# Tuning a nanobody against a metal-sulfur cluster assembly factor

The starting design is a 125-residue nanobody (VHH), modelled against a metal-sulfur cluster assembly factor, or possibly one domain of it.

Target: MQPADIPTALKHRLQRIEDPEMGLSILDLGLIYGFEEKDNAVRLTMTLTSPTCPMGGLITDQVEEALAACFPGKPTEVVVTFDPPWTPERMTDDAF

Starting nanobody: QVQLQESGGGLVQAGGSLRLSCAASGRTSSIVLSGWFRKAPGKEREFVAAIVYVLDIIYYADSVKGRFAFSRDNAKNTVYLQMNSLKPEDTAVYYCVAISVVYDYYGNPTKYVYWGQGTQVTVSS

Folding the sequences together gives this model.
């Protein structure tokens, strides 16, 4: 995922969303797989460190709140996928 | 703020074994991940194995599963990579990696990625 495609305001909000178990932002963990702004809708595709992550709902709720704040009045969708599954390799990429 | 010292590389015949070590020093309490990557000439850096400490889960690249074993000695701040059944395609410079997280005055985390100098592993046919 290349952060350059994400609006600066959204990137700043995502940077503050952390995985409570890992203590890192979802950007630093490399959880964001994609971002699309198409027609009058916004879709963000992301993963979690495992399918059984107990904090998954908390994280995705915060992502949805960030999208709603950055794109008021637009339909927003957060898609969670594990294909491909997350690996620690994603943590060695720069967050920005 | 973290220094990594690798050792254990060398020349080995196909089918042989090597054990890599990586000793960490400095601000080691902030380390959240320790692992190994490798780089062969003309190829991109490739993930090999790592542990995410809070999860206590060891991850392996598919190409090394069943042949390589990651382990650690927390008292020595050292991680190991036992490499068995080595193949010529395992030839590469192997790098130890550590990822640390440090919080600032405002509670913002900063991720730091530390790499060792690398140790050459050469597997002859």
């Amino acid at each position: 995922m290349q952060p350059a495609d994400i609006p600066t305001a959204l990137k700043h909000r995502l940077q503050r969303i952390e995985d409570p178990e890992m203590g890192l932002s979802i950007l630093d963990l490399g959880l964001i797989y994609g971002f699309e702004e198409k027609d009058n809708a916004v879709r963000l595709t992301m993963t979690l460190t495992s399918p059984t992550c107990p904090m998954g709902g908390l994280i995705t709720d915060q992502v949805e709140e960030a999208l709603a704040a950055c794109f008021p009045g637009k339909p927003t969708e957060v898609v969670v996928t594990f294909d491909p599954p997350w690996t620690p390799e994603r943590m060695t990429d720069d967050a920005f | 703020q973290v220094q990594l010292q690798e050792s254990g590389g060398g020349l080995v015949q196909a089918g042989g074994s090597l054990r890599l070590s990586c000793a960490a020093s400095g601000r080691t309490s902030s380390i959240v991940l320790s692992g190994w990557f490798r780089k062969a000439p003309g190829k991109e850096r490739e993930f090999v194995a790592a542990i995410v400490y809070v999860l206590d889960i060891i991850y392996y690249a598919d190409s090394v599963k069943g042949r390589f074993a990651f382990s650690r000695d927390n008292a020595k701040n050292t991680v190991y990579l036992q490499m068995n059944s080595l193949k010529p395609e395992d030839t590469a410079v192997y790098y130890c990696v550590a990822i640390s997280v440090v919080y600032d005055y405002y509670g913002n985390p900063t991720k730091y990625v530390y790499w060792g100098q690398g140790t050459q592993v050469t597997v002859s046919s």

Numbering is sequential along each chain and follows no antibody scheme. Every structure and outcome here is computed, with nothing measured at the bench.

The nanobody's Leu33 (CDR1) and Ala50, Val52 and Tyr59 (CDR2) gather around target Pro88, while framework residues Phe37, Phe47 and Trp115 cover target Glu89 and Thr92. CDR2 also touches target Met22, and CDR3 reaches target Gly23, Leu24, Asp28 and Met91 through Asp93. Each variant is built on and compared with the reference, the best design so far.

## Y103V

Y103V, in CDR3, performs on par with the reference in silico. Tyr103 hydrogen-bonds to the backbone of target Gly23, whereas valine makes no lasting contact. That bond apparently contributes little.

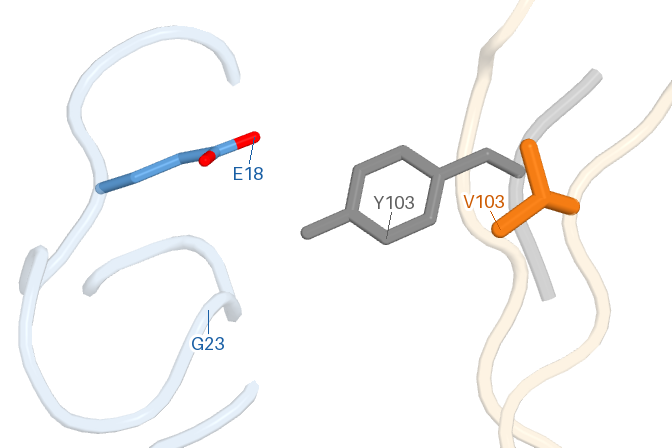
Y103V near target Glu18 and Gly23, with the old side chain gray, the new one orange and target residues blue. Here and below, any dashes link polar atoms that lie close in one sampled model; some don't hold up in repeat predictions, and the text doesn't count them.

## A50Q, Y103T and K111H

Together, A50Q, Y103T and K111H underperform by a wide margin in silico, and the model cannot place the binder reliably. Previously, Ala50 sat against target Pro88, Tyr103 bonded to Gly23, and Lys111 touched Asp28 while bonding to the Met91 and Asp93 backbones. Glutamine may crowd the proline, or histidine may lack lysine's reach, but the effects cannot be separated.

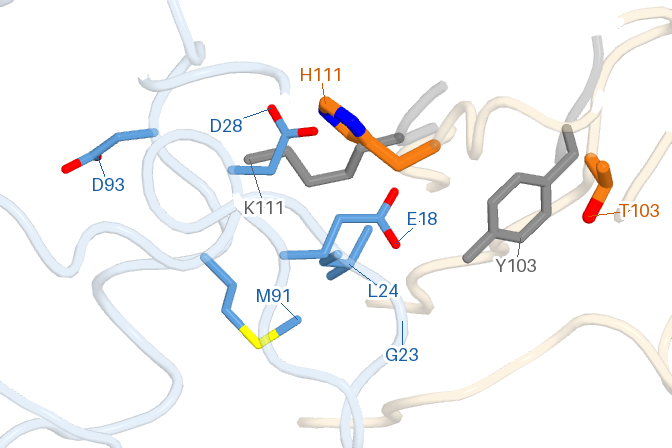
K111H and Y103T laid onto the earlier pose, near target Gly23, Asp28, Met91 and Asp93.

## S34T

The CDR1 mutation S34T makes no real difference in silico. Neither side chain holds a target contact, so the extra methyl seems to go unused.

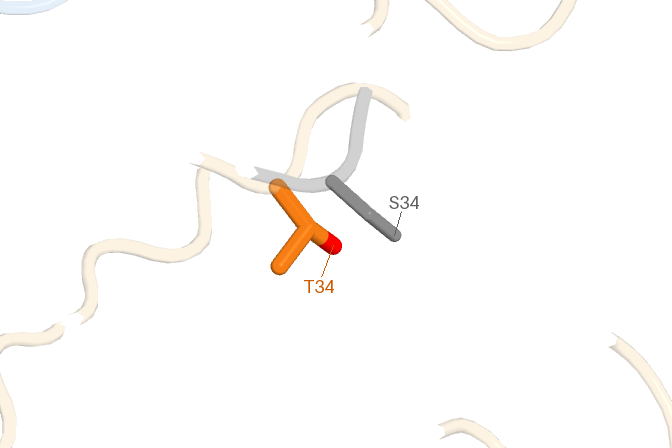
S34T, with no target residue close enough to draw.

## I99Y

I99Y underperforms the reference in silico. Ile99, in CDR3, nestles against target Met91 and Thr92, but with tyrosine the pose becomes uncertain. A large, polar-tipped ring may fit this space poorly.

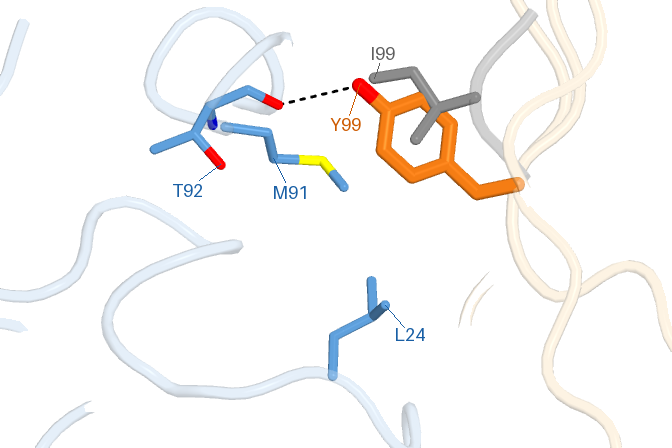
I99Y beside target Leu24, Met91 and Thr92.

## V32I

With V32I, the design holds level in silico. CDR1's Val32 only grazes target Met91, and isoleucine adds an equally faint touch on Leu24, probably too little to matter.

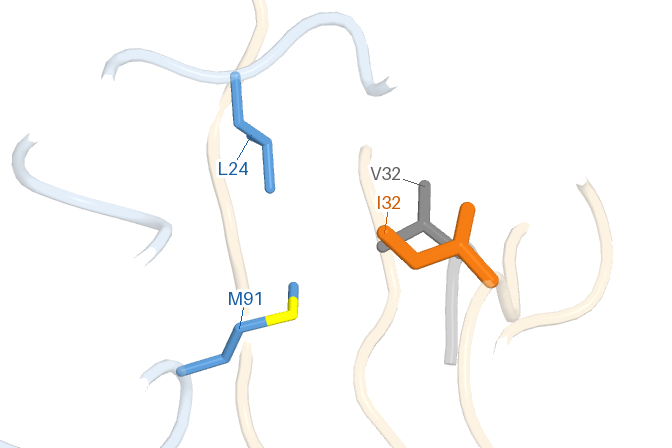
V32I near target Leu24 and Met91.

## P109A

P109A leaves performance about unchanged in silico. Proline and alanine both just brush target Asp28, suggesting that CDR3 does not need the rigid ring in this design.

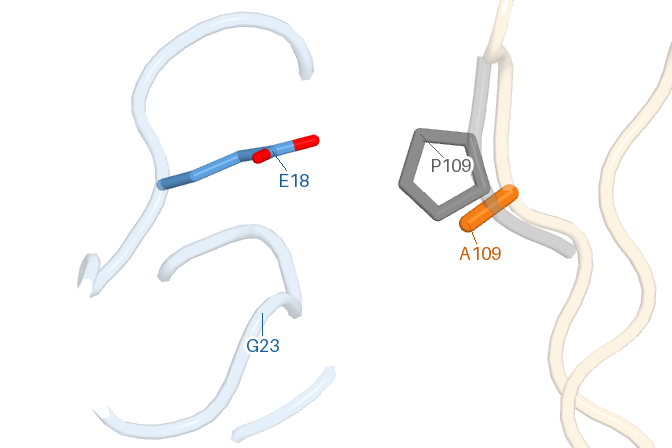
P109A near target Glu18 and Gly23.

## L33N

L33N underperforms sharply in silico. The binder's Leu33 rests on target Pro88, and asparagine leaves no dependable pose. Proline's ring offers a polar amide no hydrogen-bond partner, so this spot likely needs a hydrophobic side chain.

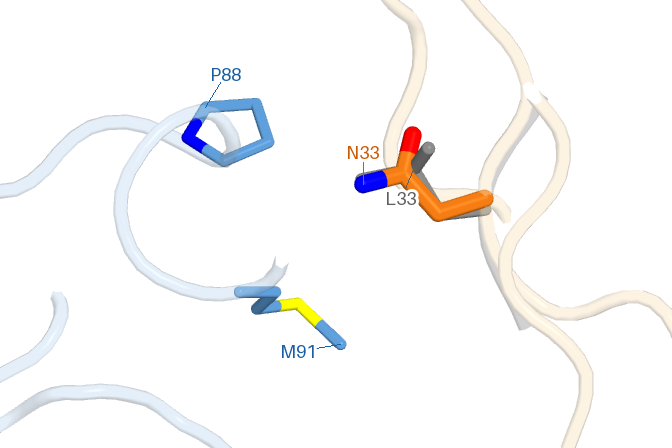
L33N beside target Pro88 and Met91.

## S100A

S100A roughly matches the reference in silico. This CDR3 position has no persistent target contact before or after, and its hydroxyl appears dispensable.

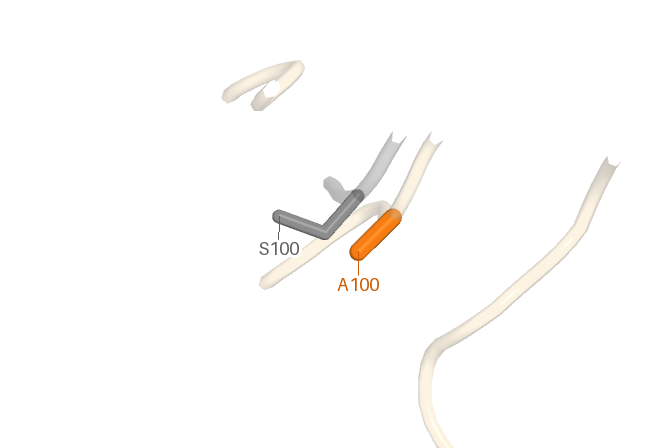
S100A, with no target residue within drawing range.

## Y103R

Y103R outperforms the reference in silico. Arginine keeps tyrosine's hydrogen bond to the target's Gly23 backbone and adds a salt bridge with Glu18. Since valine gave up that bond at no clear cost, the new charge pairing is the likelier source of the gain. This variant becomes the reference.

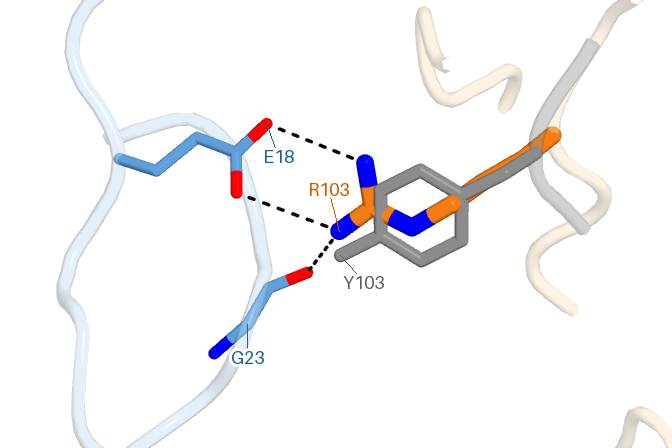
Y103R with target Glu18 and Gly23.

## V32T

V32T is neutral in silico. Threonine resembles valine in shape and skims target Met91 just as lightly, so polarity seems to matter little at this edge.

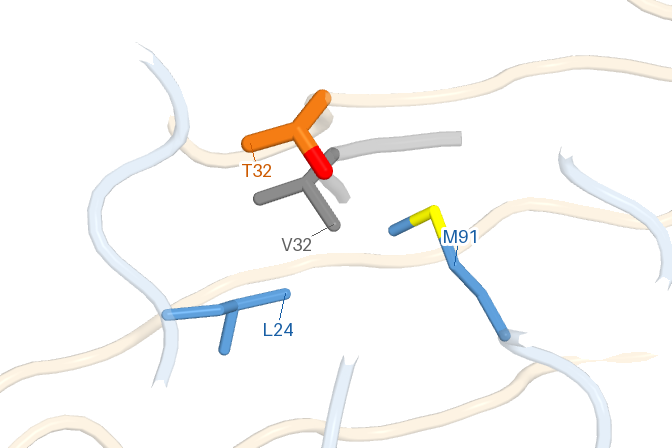
V32T near target Leu24 and Met91.

## R103S

In silico, R103S underperforms the reference. Short, uncharged serine loses both the salt bridge to target Glu18 and the bond to Gly23, and binder Phe47 also slips off target Pro88. This supports a role for arginine's reach and charge, and Arg103 stays.

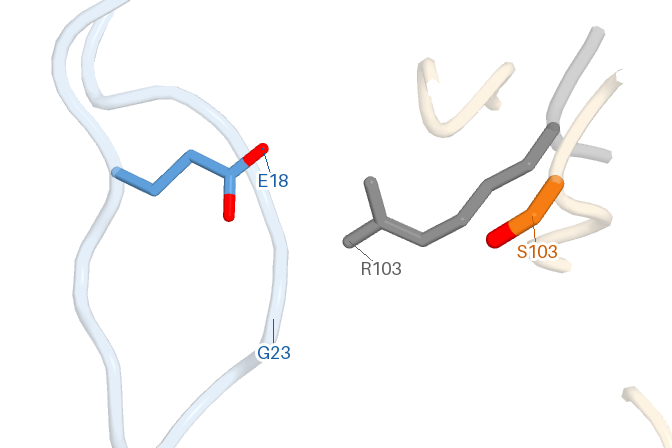
R103S near target Glu18 and Gly23.

## R103Y, Y105E and P109S

The CDR3 trio R103Y, Y105E and P109S comes out even in silico. Tyr103 keeps the bond to target Gly23 but gives up the Glu18 salt bridge, and position 105 remains out of contact. Where Pro109 grazed target Glu18 and Asp28, serine hydrogen-bonds to Gln15 and Asp28, and binder Val32 now meets target Leu24. These gains may offset the lost arginine. The reference is unchanged.

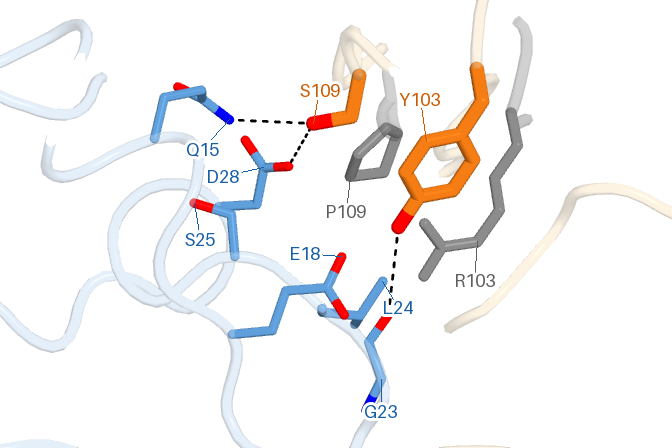
P109S and R103Y near target Gln15, Glu18, Gly23 and Asp28.

## L33A, Y59L and R103V

Combining L33A, Y59L and R103V gives a variant that underperforms heavily in silico, with no trustworthy pose. The binder's Leu33 and Tyr59 both lay against target Pro88, and Arg103 held Glu18 and Gly23. Shrinking all three plausibly weakens both patches at once, though no single mutation can be blamed.

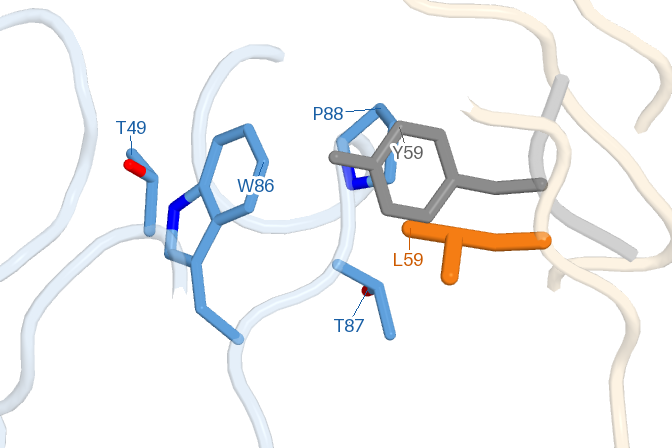
Y59L beside target Trp86, Thr87 and Pro88.

## N108R

N108R, in CDR3, outperforms the reference in silico and is carried forward. Neither asparagine nor arginine keeps a stable target contact, and binder Phe47 loses its hold on target Pro88, so the contacts do not explain the gain. An effect on loop shape or overall charge is possible.

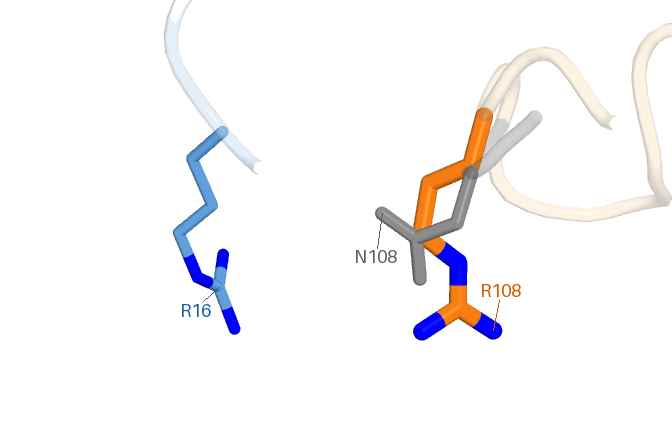
N108R near target Arg16.

## P109S

On its own, P109S underperforms in silico. In the current reference, Pro109 presses against target Glu18 and Leu24, while serine only skims Gln15, Glu18 and Asp28. Binder Tyr59 picks up target Trp86, apparently without compensating. Proline may matter more now than when alanine replaced it, because it has packing to lose.

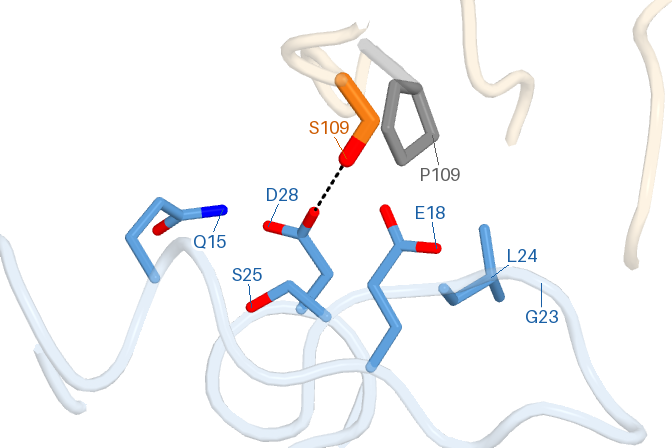
P109S near target Gln15, Glu18, Leu24 and Asp28.

## Y105P

Y105P neither gains nor loses appreciably in silico. Position 105 stays clear of the target, and CDR3 seems to tolerate proline's backbone constraint here.

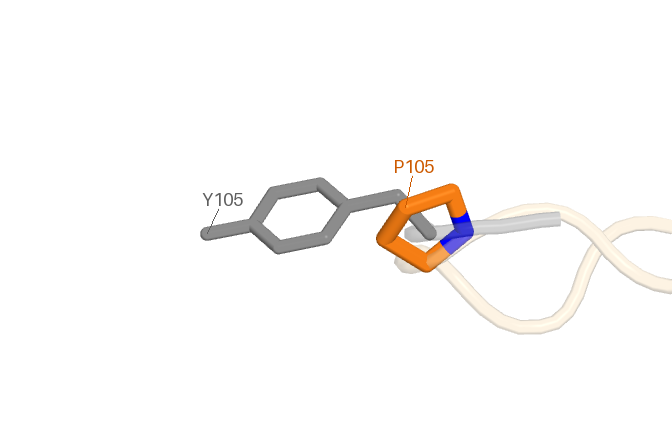
Y105P, with no target residue near enough to show.

## S34E, V101I and P109S

As a set, S34E, V101I and P109S outperform the reference in silico and are all kept. Glu34, like the serine before it, has no regular target contact. Val101 touched target Leu24, and the larger isoleucine covers Gly23 as well. Ser109 trades proline's packing on Glu18 and Leu24 for light touches on Glu18 and Gly23.

The pose also shifts. Binder Phe37 leaves target Glu89 and Thr92 for Phe96, Leu33 gains Met91, and Phe47 regains Pro88 as Val52 lets go of it. This hydrophobic repacking may explain the improvement. P109S hurt alone, so its effect may depend on context, and neither of the other mutations is isolated.

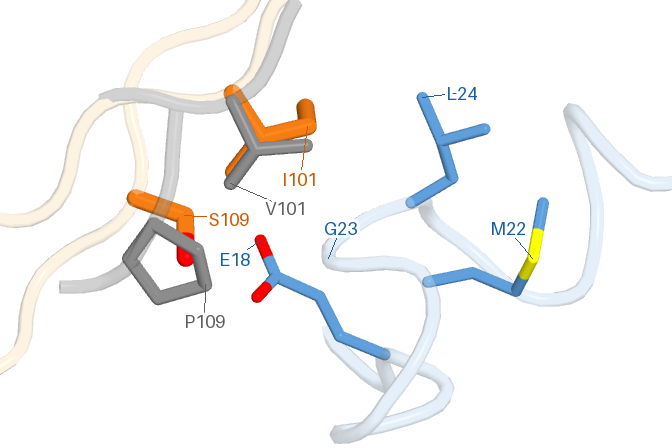
P109S and V101I near target Glu18, Gly23 and Leu24, with the old binder laid onto the new pose.

## V54P, D56G and I57K

The CDR2 mutations V54P, D56G and I57K finish level with the reference in silico and are not adopted. Proline lies against target Glu21 as valine did, positions 56 and 57 stay out of contact, and binder Val32 gains target Met22. This stretch appears permissive.

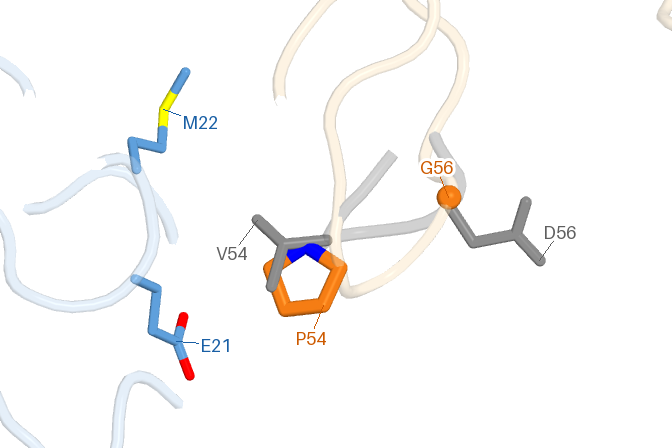
V54P and D56G near target Glu21 and Met22.

## The final design

The best design carries S34E, V101I, Y103R, N108R and P109S. It far outperforms the start in silico, although the predicted interface is only moderately confident.

Final nanobody: QVQLQESGGGLVQAGGSLRLSCAASGRTSSIVLEGWFRKAPGKEREFVAAIVYVLDIIYYADSVKGRFAFSRDNAKNTVYLQMNSLKPEDTAVYYCVAISIVRDYYGRSTKYVYWGQGTQVTVSS

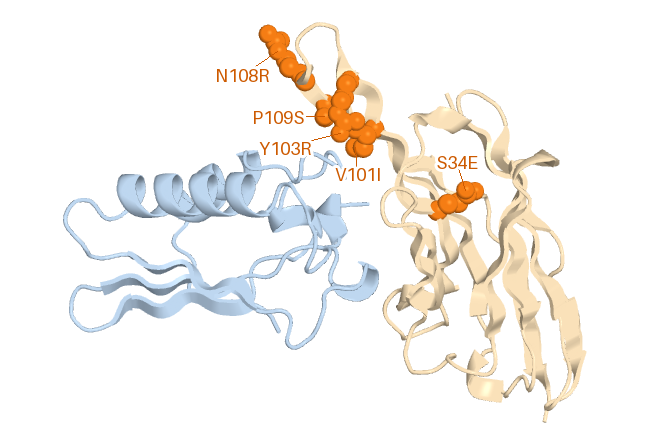
The whole final complex, with the target pale blue, the binder pale orange and side chains that differ from the start as orange spheres.

## What this target wants from a binder

The predictions favor hydrophobic cover over the target's Trp86 to Met91 stretch, centred on Pro88 in a short helix. Binder Leu33, Phe47 and Tyr59 provide it, with Val52 on neighbouring Trp86 and Met22. In the final pose, target Phe96 forms another hydrophobic anchor, surrounded by binder Phe37, Val97, Ile99, Val113 and Trp115.

Along the target's Glu18 to Leu24 loop, the models favor an aliphatic side chain at binder position 101 and arginine at 103. Arg103 first pairs with Glu18, but in the final pose it bonds to the Pro20 backbone instead, so that salt bridge is not a fixed feature. Long, positive side chains also suit the target's aspartates: binder Arg45 pairs with Asp93, and Lys111 pairs with Asp28 while bonding to the Asp94 and Ala95 backbones. Arg108 is favored without a clear structural reason.

The predictions argue against asparagine at binder position 33, tyrosine at 99, serine in place of Arg103, and changing several contact residues at once around target Pro88. Positions 32, 100 and 105, along with 54, 56 and 57 as a group, tolerate the substitutions tried. Position 109 is best judged afresh in each design, together with its neighbours and the pose.